# Nanobody design against a RelE/ParE family toxin

The target is a type II toxin-antitoxin system RelE/ParE family toxin from the Rhizobium/Agrobacterium group.

Target sequence: MPAKLFWTPKARVDVKSIYIKMREEQPRSSDRYFANIRRKVELLIEHPRLGERHPEVFRTARMLVEAPYVILYEIRPDTDDGPIDTVEIVRVVDGRRDLSALYKT

Starting nanobody, numbered sequentially along the chain: QVQLQESGGGLVQAGGSLRLSCVASGRISSNSNMVWFRQAPGKERKFVAAINSRGTYYAESVKGRFTISRDNAKNTVHLQMNSLKPEDTAVYYCHSLDYRSTADYWGKGTQVTVSS

Co-folded model of the target and the binder:
Amino acid sequence: MPAKLFWTPKARVDVKSIYIKMREEQPRSSDRYFANIRRKVELLIEHPRLGERHPEVFRTARMLVEAPYVILYEIRPDTDDGPIDTVEIVRVVDGRRDLSALYKT
Amino acid sequence: QVQLQESGGGLVQAGGSLRLSCVASGRISSNSNMVWFRQAPGKERKFVAAINSRGTYYAESVKGRFTISRDNAKNTVHLQMNSLKPEDTAVYYCHSLDYRSTADYWGKGTQVTVSS
């Protein structure tokens, strides 16, 4: 069974903000840019563990890069093998930021 | 400056084999999450194979025929391509999934042409 894909509300806002910015700066390229992000997300449905663990960002974080952005996500169950039920996109943010600072308490 | 360099492409008859290499340099390490994509003329880039700290991953169309591996001593990732088909004809790109730079995360590509 393929994993179910979910997006957090914040991740949806992240992607919308990127789309608006791209349409303003590079309007002919914006649809292609979304296609690139979608392609990486579709890889995660088929290969949920493709992104490396990044617990320095938050405990269950996994990450893929679509430059200059990173796709932060979780899988459920959060295991190293066996079937995966869900992939949840948590954030899509500029990877040049200090990502560990986003979640420090 | 080039931080990923693909090589090993060429013309081969169907059923033949090729071995692609991707040498990483600069801030990119072959220990990172590395991916091969391919792009046929007029098509979008498609995933081929990936290697990360957990293992290897393959597109269904290449599973059993292609093998991704790495040689960390030489900072190199390889794609062994066996039982090649005309449908495998494309430019093959090496790509890093973990590198956080505004620089190009892609190599220049290497052409693979499989004749029938």

All structures and outcomes here are computed predictions, untested by experiment.

## 1. L97I+R100M

Q: In the binder's CDR3, L97 touches target K40, L50 and L64 and shares a backbone hydrogen bond with V65, while R100 lies against target V70 and G95. Is L97I+R100M predicted to improve on the starting sequence?

A: Yes, predicted binding improves, and this mutant becomes the parent sequence. I97 touches target V65, and M100 has no lasting contact. Binder Y99 settles against target E52, M63 and L64, which may explain the gain.

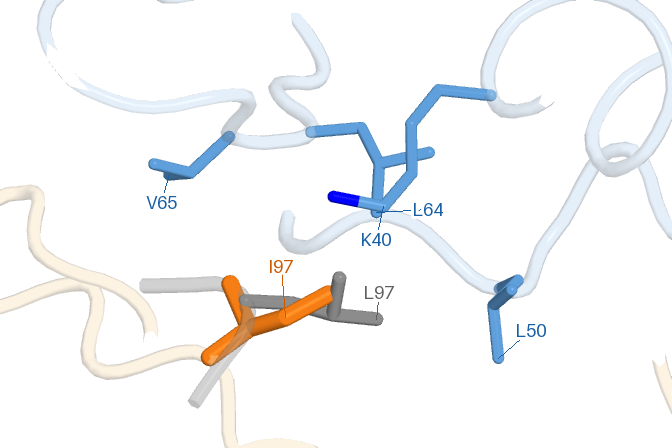
L97I, with the old side chain gray, the new one orange, and target K40, L50, L64 and V65 blue. Each close-up shows one of several predicted models, with close polar atoms joined by dashes; the discussion ignores those that don't recur across predictions.

## 2. Y99H+M100R+D104I

Q: Binder Y99 contacts target E52, M63, L64 and V65, M100 lacks a steady partner, and D104 forms a salt bridge with target K40. True or false: Y99H+M100R+D104I changes predicted binding very little.

A: False; predicted binding deteriorates sharply. No reliable binding arrangement emerges, perhaps partly because isoleucine cannot pair with the lysine's charge.

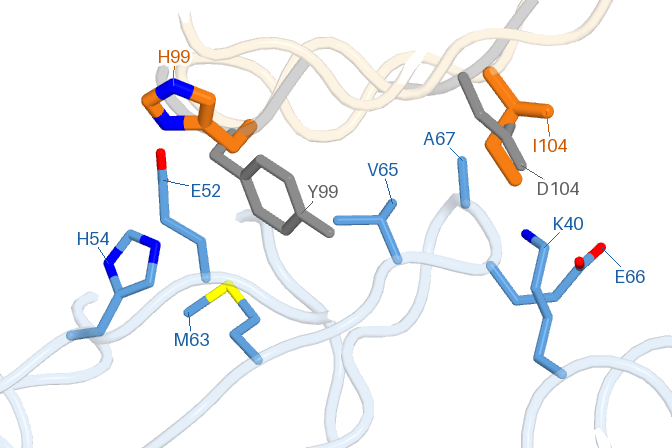
Y99H+D104I overlaid on the parent pose, near target K40, E52 and M63.

## 3. N33L+T102V

Q: Binder N33, in CDR1, hydrogen-bonds to the target's L50 backbone. Binder T102 touches target V70 and G95, bonding to the latter's backbone. Would N33L+T102V be a stronger or weaker candidate?

A: Neither; it is predicted to be equivalent, so the parent sequence stays. L33 rests on target L50, and V102 on target V65, V70 and G95. Nonpolar contact may offset the lost hydrogen bonds.

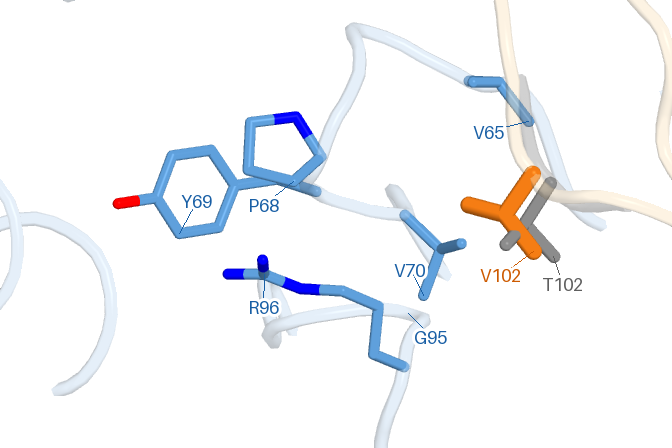
T102V beside target V65, V70 and G95.

## 4. Y99H+D104I

Q: Binder Y99 lies along the target's M63–V65 strand, bonding to the M63 backbone, and D104 pairs with target K40. Is Y99H+D104I likely to strengthen binding?

A: No, predicted binding weakens greatly, with no dependable pose. The setback in mutant 2 therefore does not require M100R, though these two replacements remain unseparated.

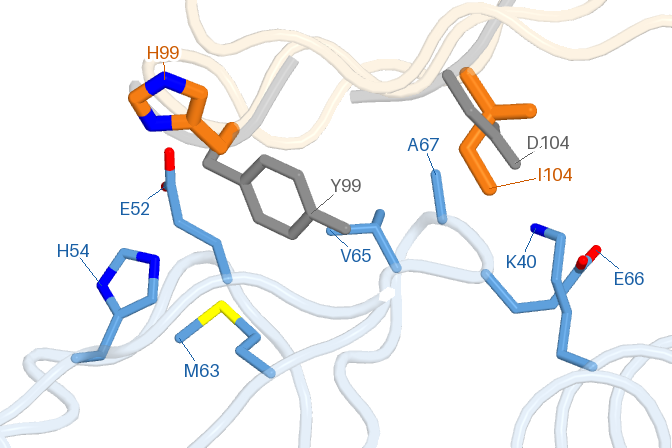
Y99H+D104I placed on the parent pose, with target K40, M63 and V65.

## 5. Y58L+I97R

Q: The backbone of binder Y58, in CDR2, hydrogen-bonds to target H47, and I97 touches target V65. Is Y58L+I97R predicted to improve on the parent sequence?

A: No, it is a large predicted step backward, and the binder's placement is uncertain. Arginine at 97 may be repelled by target K40, although Y58L could also contribute.

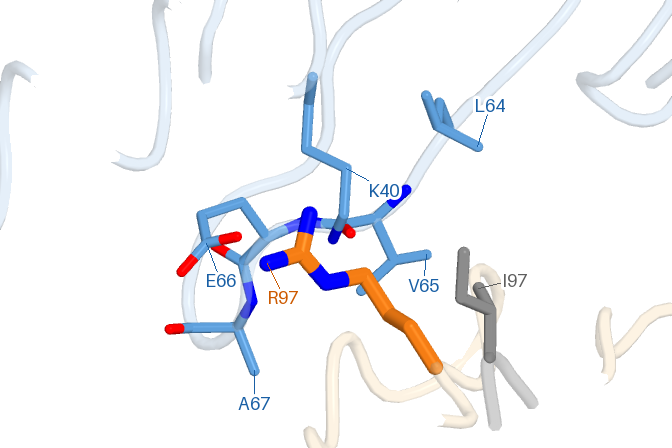
I97R overlaid on the parent pose, near target K40, L64 and V65.

## 6. H95Q+Y99T

Q: In CDR3, H95 hydrogen-bonds to target K40, while Y99 covers target E52 and M63–V65. True or false: H95Q+Y99T changes predicted binding very little.

A: False; modelled binding falls steeply. Q95 only grazes target K40, and T99 holds no stable contact. Binder Y58 and T102 also lose their hydrogen bonds to the target. Threonine is probably too short to replace the ring.

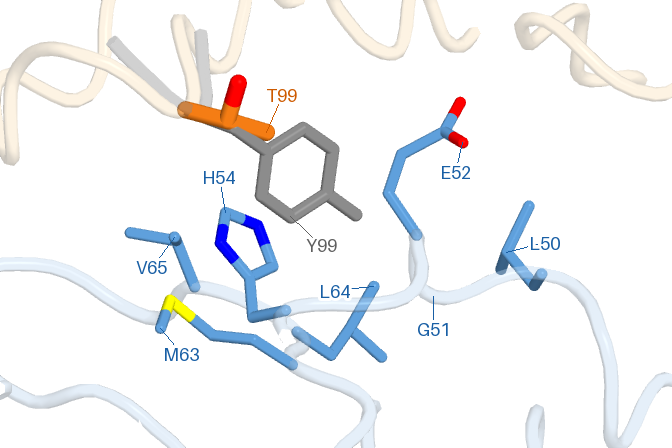
Y99T beside target E52, M63, L64 and V65.

## 7. H95W+Y99M

Q: Binder H95 bonds to target K40, and Y99 to the target's M63 backbone. Would H95W+Y99M be a stronger or weaker candidate?

A: Weaker, the prediction suggests. The binder docks differently, with W95 on target E42 and I45, and M99 on target W7, F34 and R38. These hydrophobic replacements may be unable to sustain the original polar contacts.

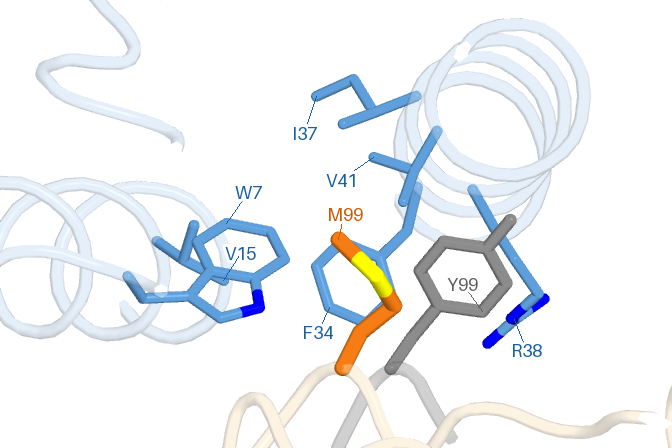
Y99M, with the old binder overlaid on the new pose, near target W7, F34 and R38.

## 8. R54D+I97L

Q: Binder R54, in CDR2, brushes target R49 and D80, while I97 rests on target V65. Is R54D+I97L likely to strengthen binding?

A: No, binding is expected to be much weaker. The pose shifts, and D54 sits near the similarly charged target E52. L97 regains its original contacts, but Y99 loses its packing against target E52, M63 and L64. Together with mutant 1, this suggests leucine hinders the nearby ring; charge repulsion may add to the cost.

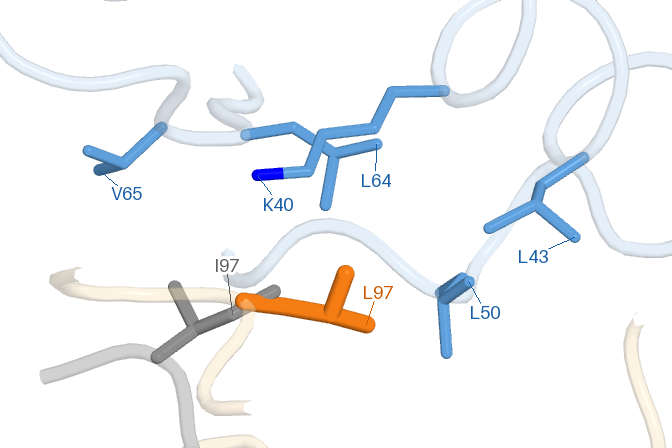
I97L among target K40, L50, L64 and V65.

## 9. Y57E+I97T+Y99V

Q: Binder Y57, in CDR2, lies against target H47, R49 and L50. I97 touches target V65, and Y99 covers target E52 and M63–V65. Is Y57E+I97T+Y99V predicted to be an improvement?

A: No, it is a major predicted setback. E57 contacts only target H47, T97 keeps target V65, and V99 touches target H54, M63 and V65. Binder H95 and D104 both lose their bonds to target K40, which probably compounds the removal of two aromatic rings.

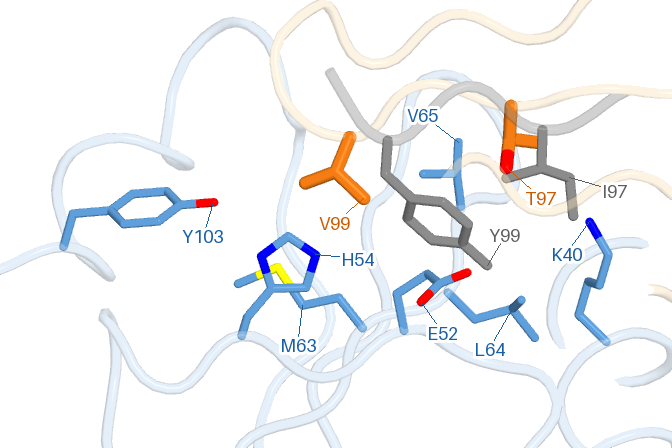
I97T+Y99V near target K40, H54, M63 and V65.

## 10. Y57N+Y99E+T102P

Q: Binder Y57, Y99 and T102 hydrogen-bond to the target backbone at R49, M63 and G95, respectively. True or false: Y57N+Y99E+T102P changes predicted binding very little.

A: False; computed binding is far poorer, with no trustworthy pose. Glutamate may repel target E52 and proline may distort CDR3, but neither effect is isolated.

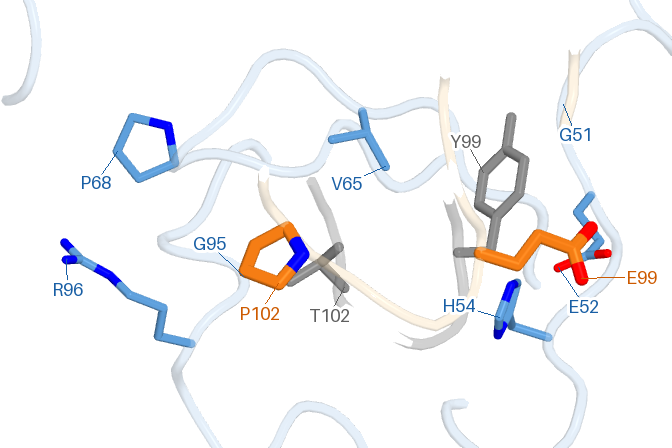
Y99E+T102P placed on the parent pose, near target E52, V65 and G95.

## 11. N33I+R54H

Q: Binder N33 bonds to the target's L50 backbone, and R54 skims target R49 and D80. Would N33I+R54H be a stronger or weaker candidate?

A: Neither; predicted binding is similar, and the parent sequence stays. I33 touches target L50, and the new histidine bonds to the target's D80 backbone. Binder Y99 trades target L64 for target H54, while T102 leaves target V70. Gains and losses plausibly cancel.

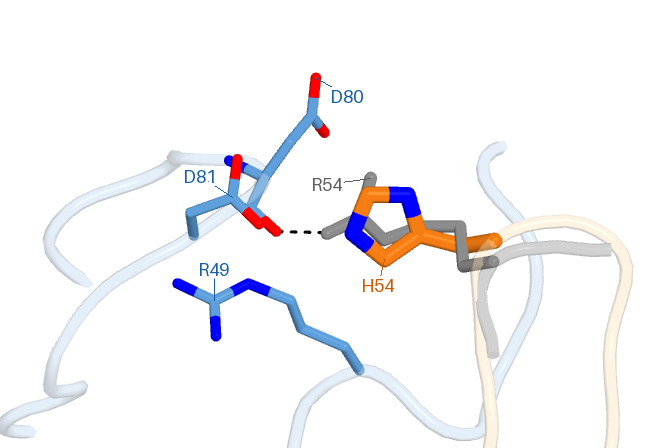
R54H beside target R49, D80 and D81.

## 12. N33P+N52E+A103V

Q: Binder N33 and CDR2 residue N52 both hydrogen-bond to the target's L50 backbone, while A103 in CDR3 grazes target V65 and A67. Is N33P+N52E+A103V likely to strengthen binding?

A: No, it is predicted to weaken binding severely, leaving no convincing pose. Neither proline nor charged glutamate can donate asparagine's hydrogen bond, so the hold on this target loop may fail.

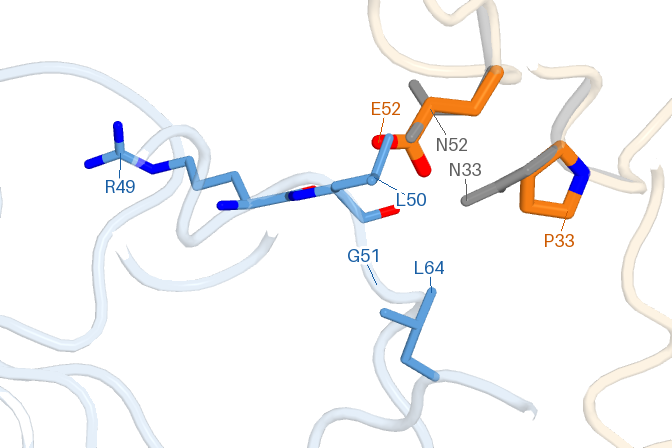
N33P+N52E overlaid on the parent pose, near target R49, L50 and G51.

## 13. N33L+I97E+T102V

Q: Binder N33 bonds to target L50, I97 touches target V65, and T102 contacts target V70 and G95. Is N33L+I97E+T102V predicted to improve on the parent sequence?

A: Yes, it is a predicted improvement and becomes the parent sequence. E97 forms a salt bridge with target K40 and a hydrogen bond to the V65 backbone. L33 touches target L50, V102 meets target P68 and G95, and Y99 shifts onto target H54. Since N33L+T102V alone is neutral, I97E appears responsible, probably by satisfying both a positive charge and a backbone donor.

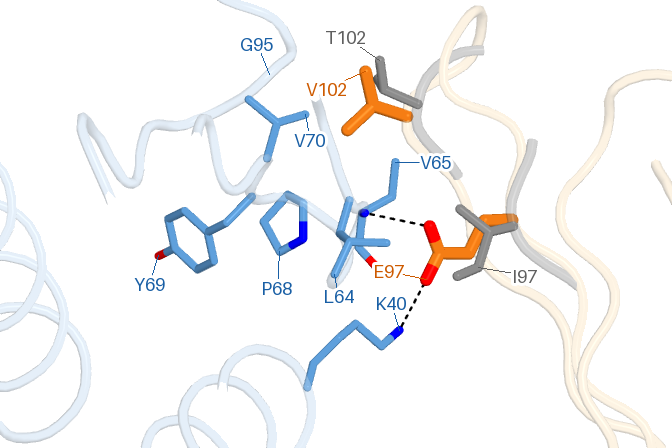
I97E+T102V with target K40, V65, P68 and G95.

## 14. R54D+Y57S

Q: Binder R54 now forms a salt bridge and a hydrogen bond with target D80, and Y57 rests on target H47 and L50. True or false: R54D+Y57S changes predicted binding very little.

A: True, so the parent sequence is kept. D54 only brushes target E52, R53 and R62, and S57 scarcely reaches target H47. Binder N52 gains contact with target E52, but the contacts do not fully explain this tolerance.

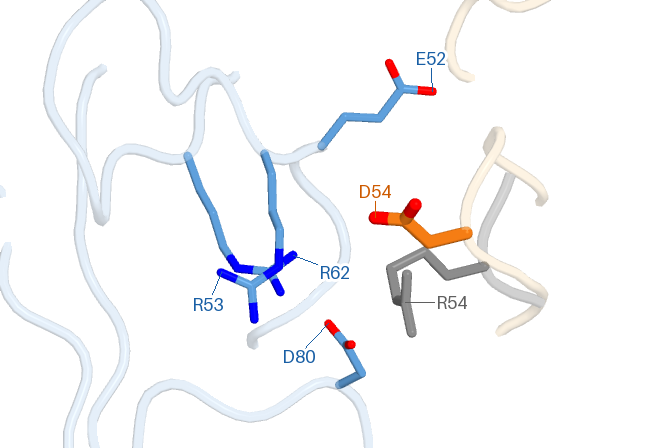
R54D near target E52, R53, R62 and D80.

## 15. R54K+Y57I+D104W

Q: Binder R54 pairs with target D80, Y57 touches target H47 and L50, and D104 pairs with target K40. Would R54K+Y57I+D104W be a stronger or weaker candidate?

A: Much weaker, according to the prediction. K54 and I57 keep the same partners, whereas W104 lies against target E66 and A67. Losing the salt bridge to K40 is the likeliest cause, consistent with both D104I mutants.

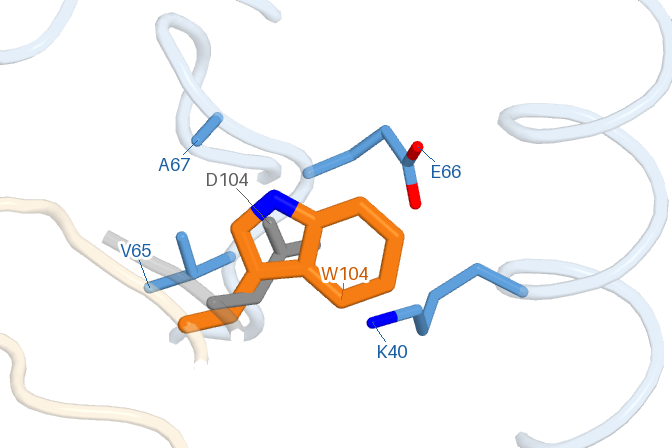
D104W beside target K40, E66 and A67.

## 16. R54E+Y99H

Q: Binder R54 pairs with target D80, and Y99 leans on target H54. Is R54E+Y99H likely to strengthen binding?

A: Yes, stronger binding is predicted, and this mutant becomes the parent sequence. E54 forms a salt bridge with target R62, despite lying near the acidic D80. H99 hydrogen-bonds to target H54 and touches M63 and V65. Either replacement may drive the gain. Histidine's fit here points toward D104I as the problem in mutants 2 and 4, although the parent sequence differs.

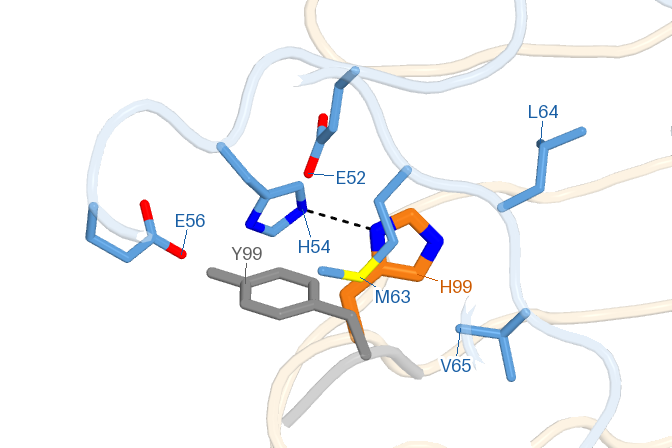
Y99H with target H54, M63 and V65.

## 17. L33F+A50M+Y57Q

Q: Binder L33 rests on target L50, which CDR2 residue A50 just reaches, and Y57 contacts target H47, R49 and L50. Is L33F+A50M+Y57Q predicted to be an improvement?

A: No, it is a large predicted step backward, without a reliable pose. Since serine is tolerated at 57 in mutant 14, crowding of target L50 by the two larger side chains is a plausible cause.

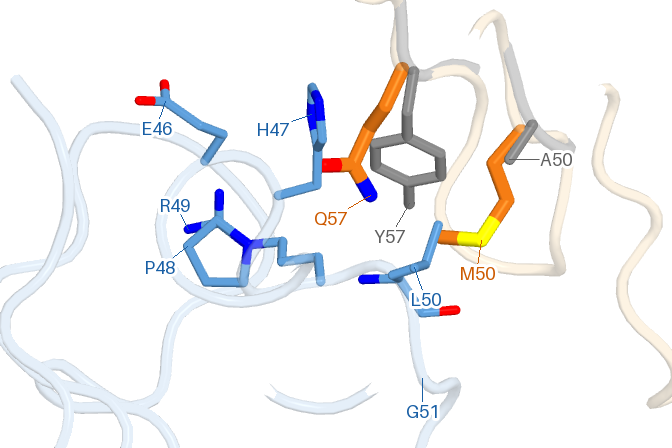
A50M+Y57Q overlaid on the parent pose, near target H47, R49 and L50.

## 18. E97L+V102T

Q: Binder E97 bonds to target K40 and the V65 backbone, while V102 touches target V65, V70 and G95. True or false: E97L+V102T changes predicted binding very little.

A: False; predicted binding deteriorates greatly. L97 touches target K40 and V65 without those bonds, and T102 bonds to the target's G95 backbone. Binder H95 and H99 also lose their hydrogen bonds. Threonine and valine seem interchangeable in mutant 3, so losing the glutamate probably matters most.

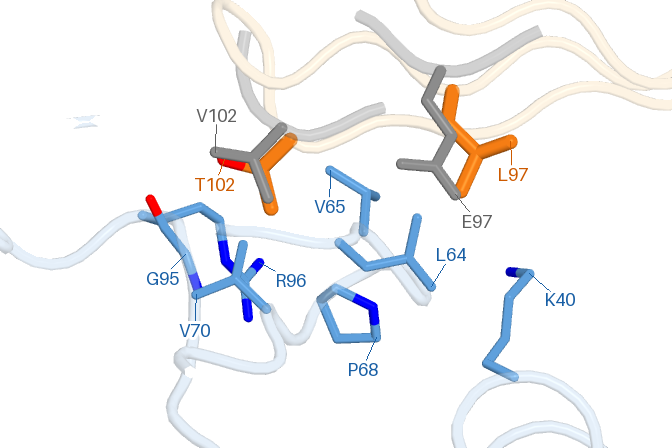
E97L+V102T near target K40, V65 and G95.

## What this target wants from a binder

The best design is mutant 16, which carries N33L+R54E+L97E+Y99H+R100M+T102V relative to the start and is predicted to bind far better.

Final sequence: QVQLQESGGGLVQAGGSLRLSCVASGRISSNSLMVWFRQAPGKERKFVAAINSEGTYYAESVKGRFTISRDNAKNTVHLQMNSLKPEDTAVYYCHSEDHMSVADYWGKGTQVTVSS

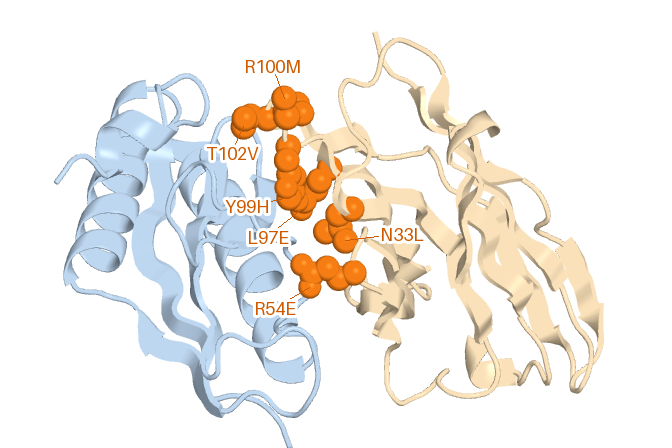
The final complex, with the target pale blue, the binder pale orange, and side chains that differ from the start as orange spheres.

The predictions favor surrounding target K40 with polar partners from CDR3: H95 for a hydrogen bond, and acidic E97 and D104 for salt bridges. Binder position 99 does best with a hydrogen-bonding ring, tyrosine or histidine, near target H54 and the M63–V65 strand. A small branched residue, valine or threonine, suits position 102 beside target G95.

Around the target's H47–E52 loop, the favored design uses binder F47 and Y57 for packing and N52 and S53 for hydrogen bonds, though F47 and S53 are never varied and Y57 is not indispensable. Binder position 33 accepts asparagine, leucine or isoleucine. Position 54 can carry either charge, with arginine reaching target D80 and glutamate reaching target R62.

The predictions disfavor hydrophobic replacements for binder D104, leucine or arginine at 97, removal of the ring at 99, and added bulk or lost hydrogen-bond donors at several positions around target L50 at once. These warnings come from combined replacements, so each individual cost remains an inference.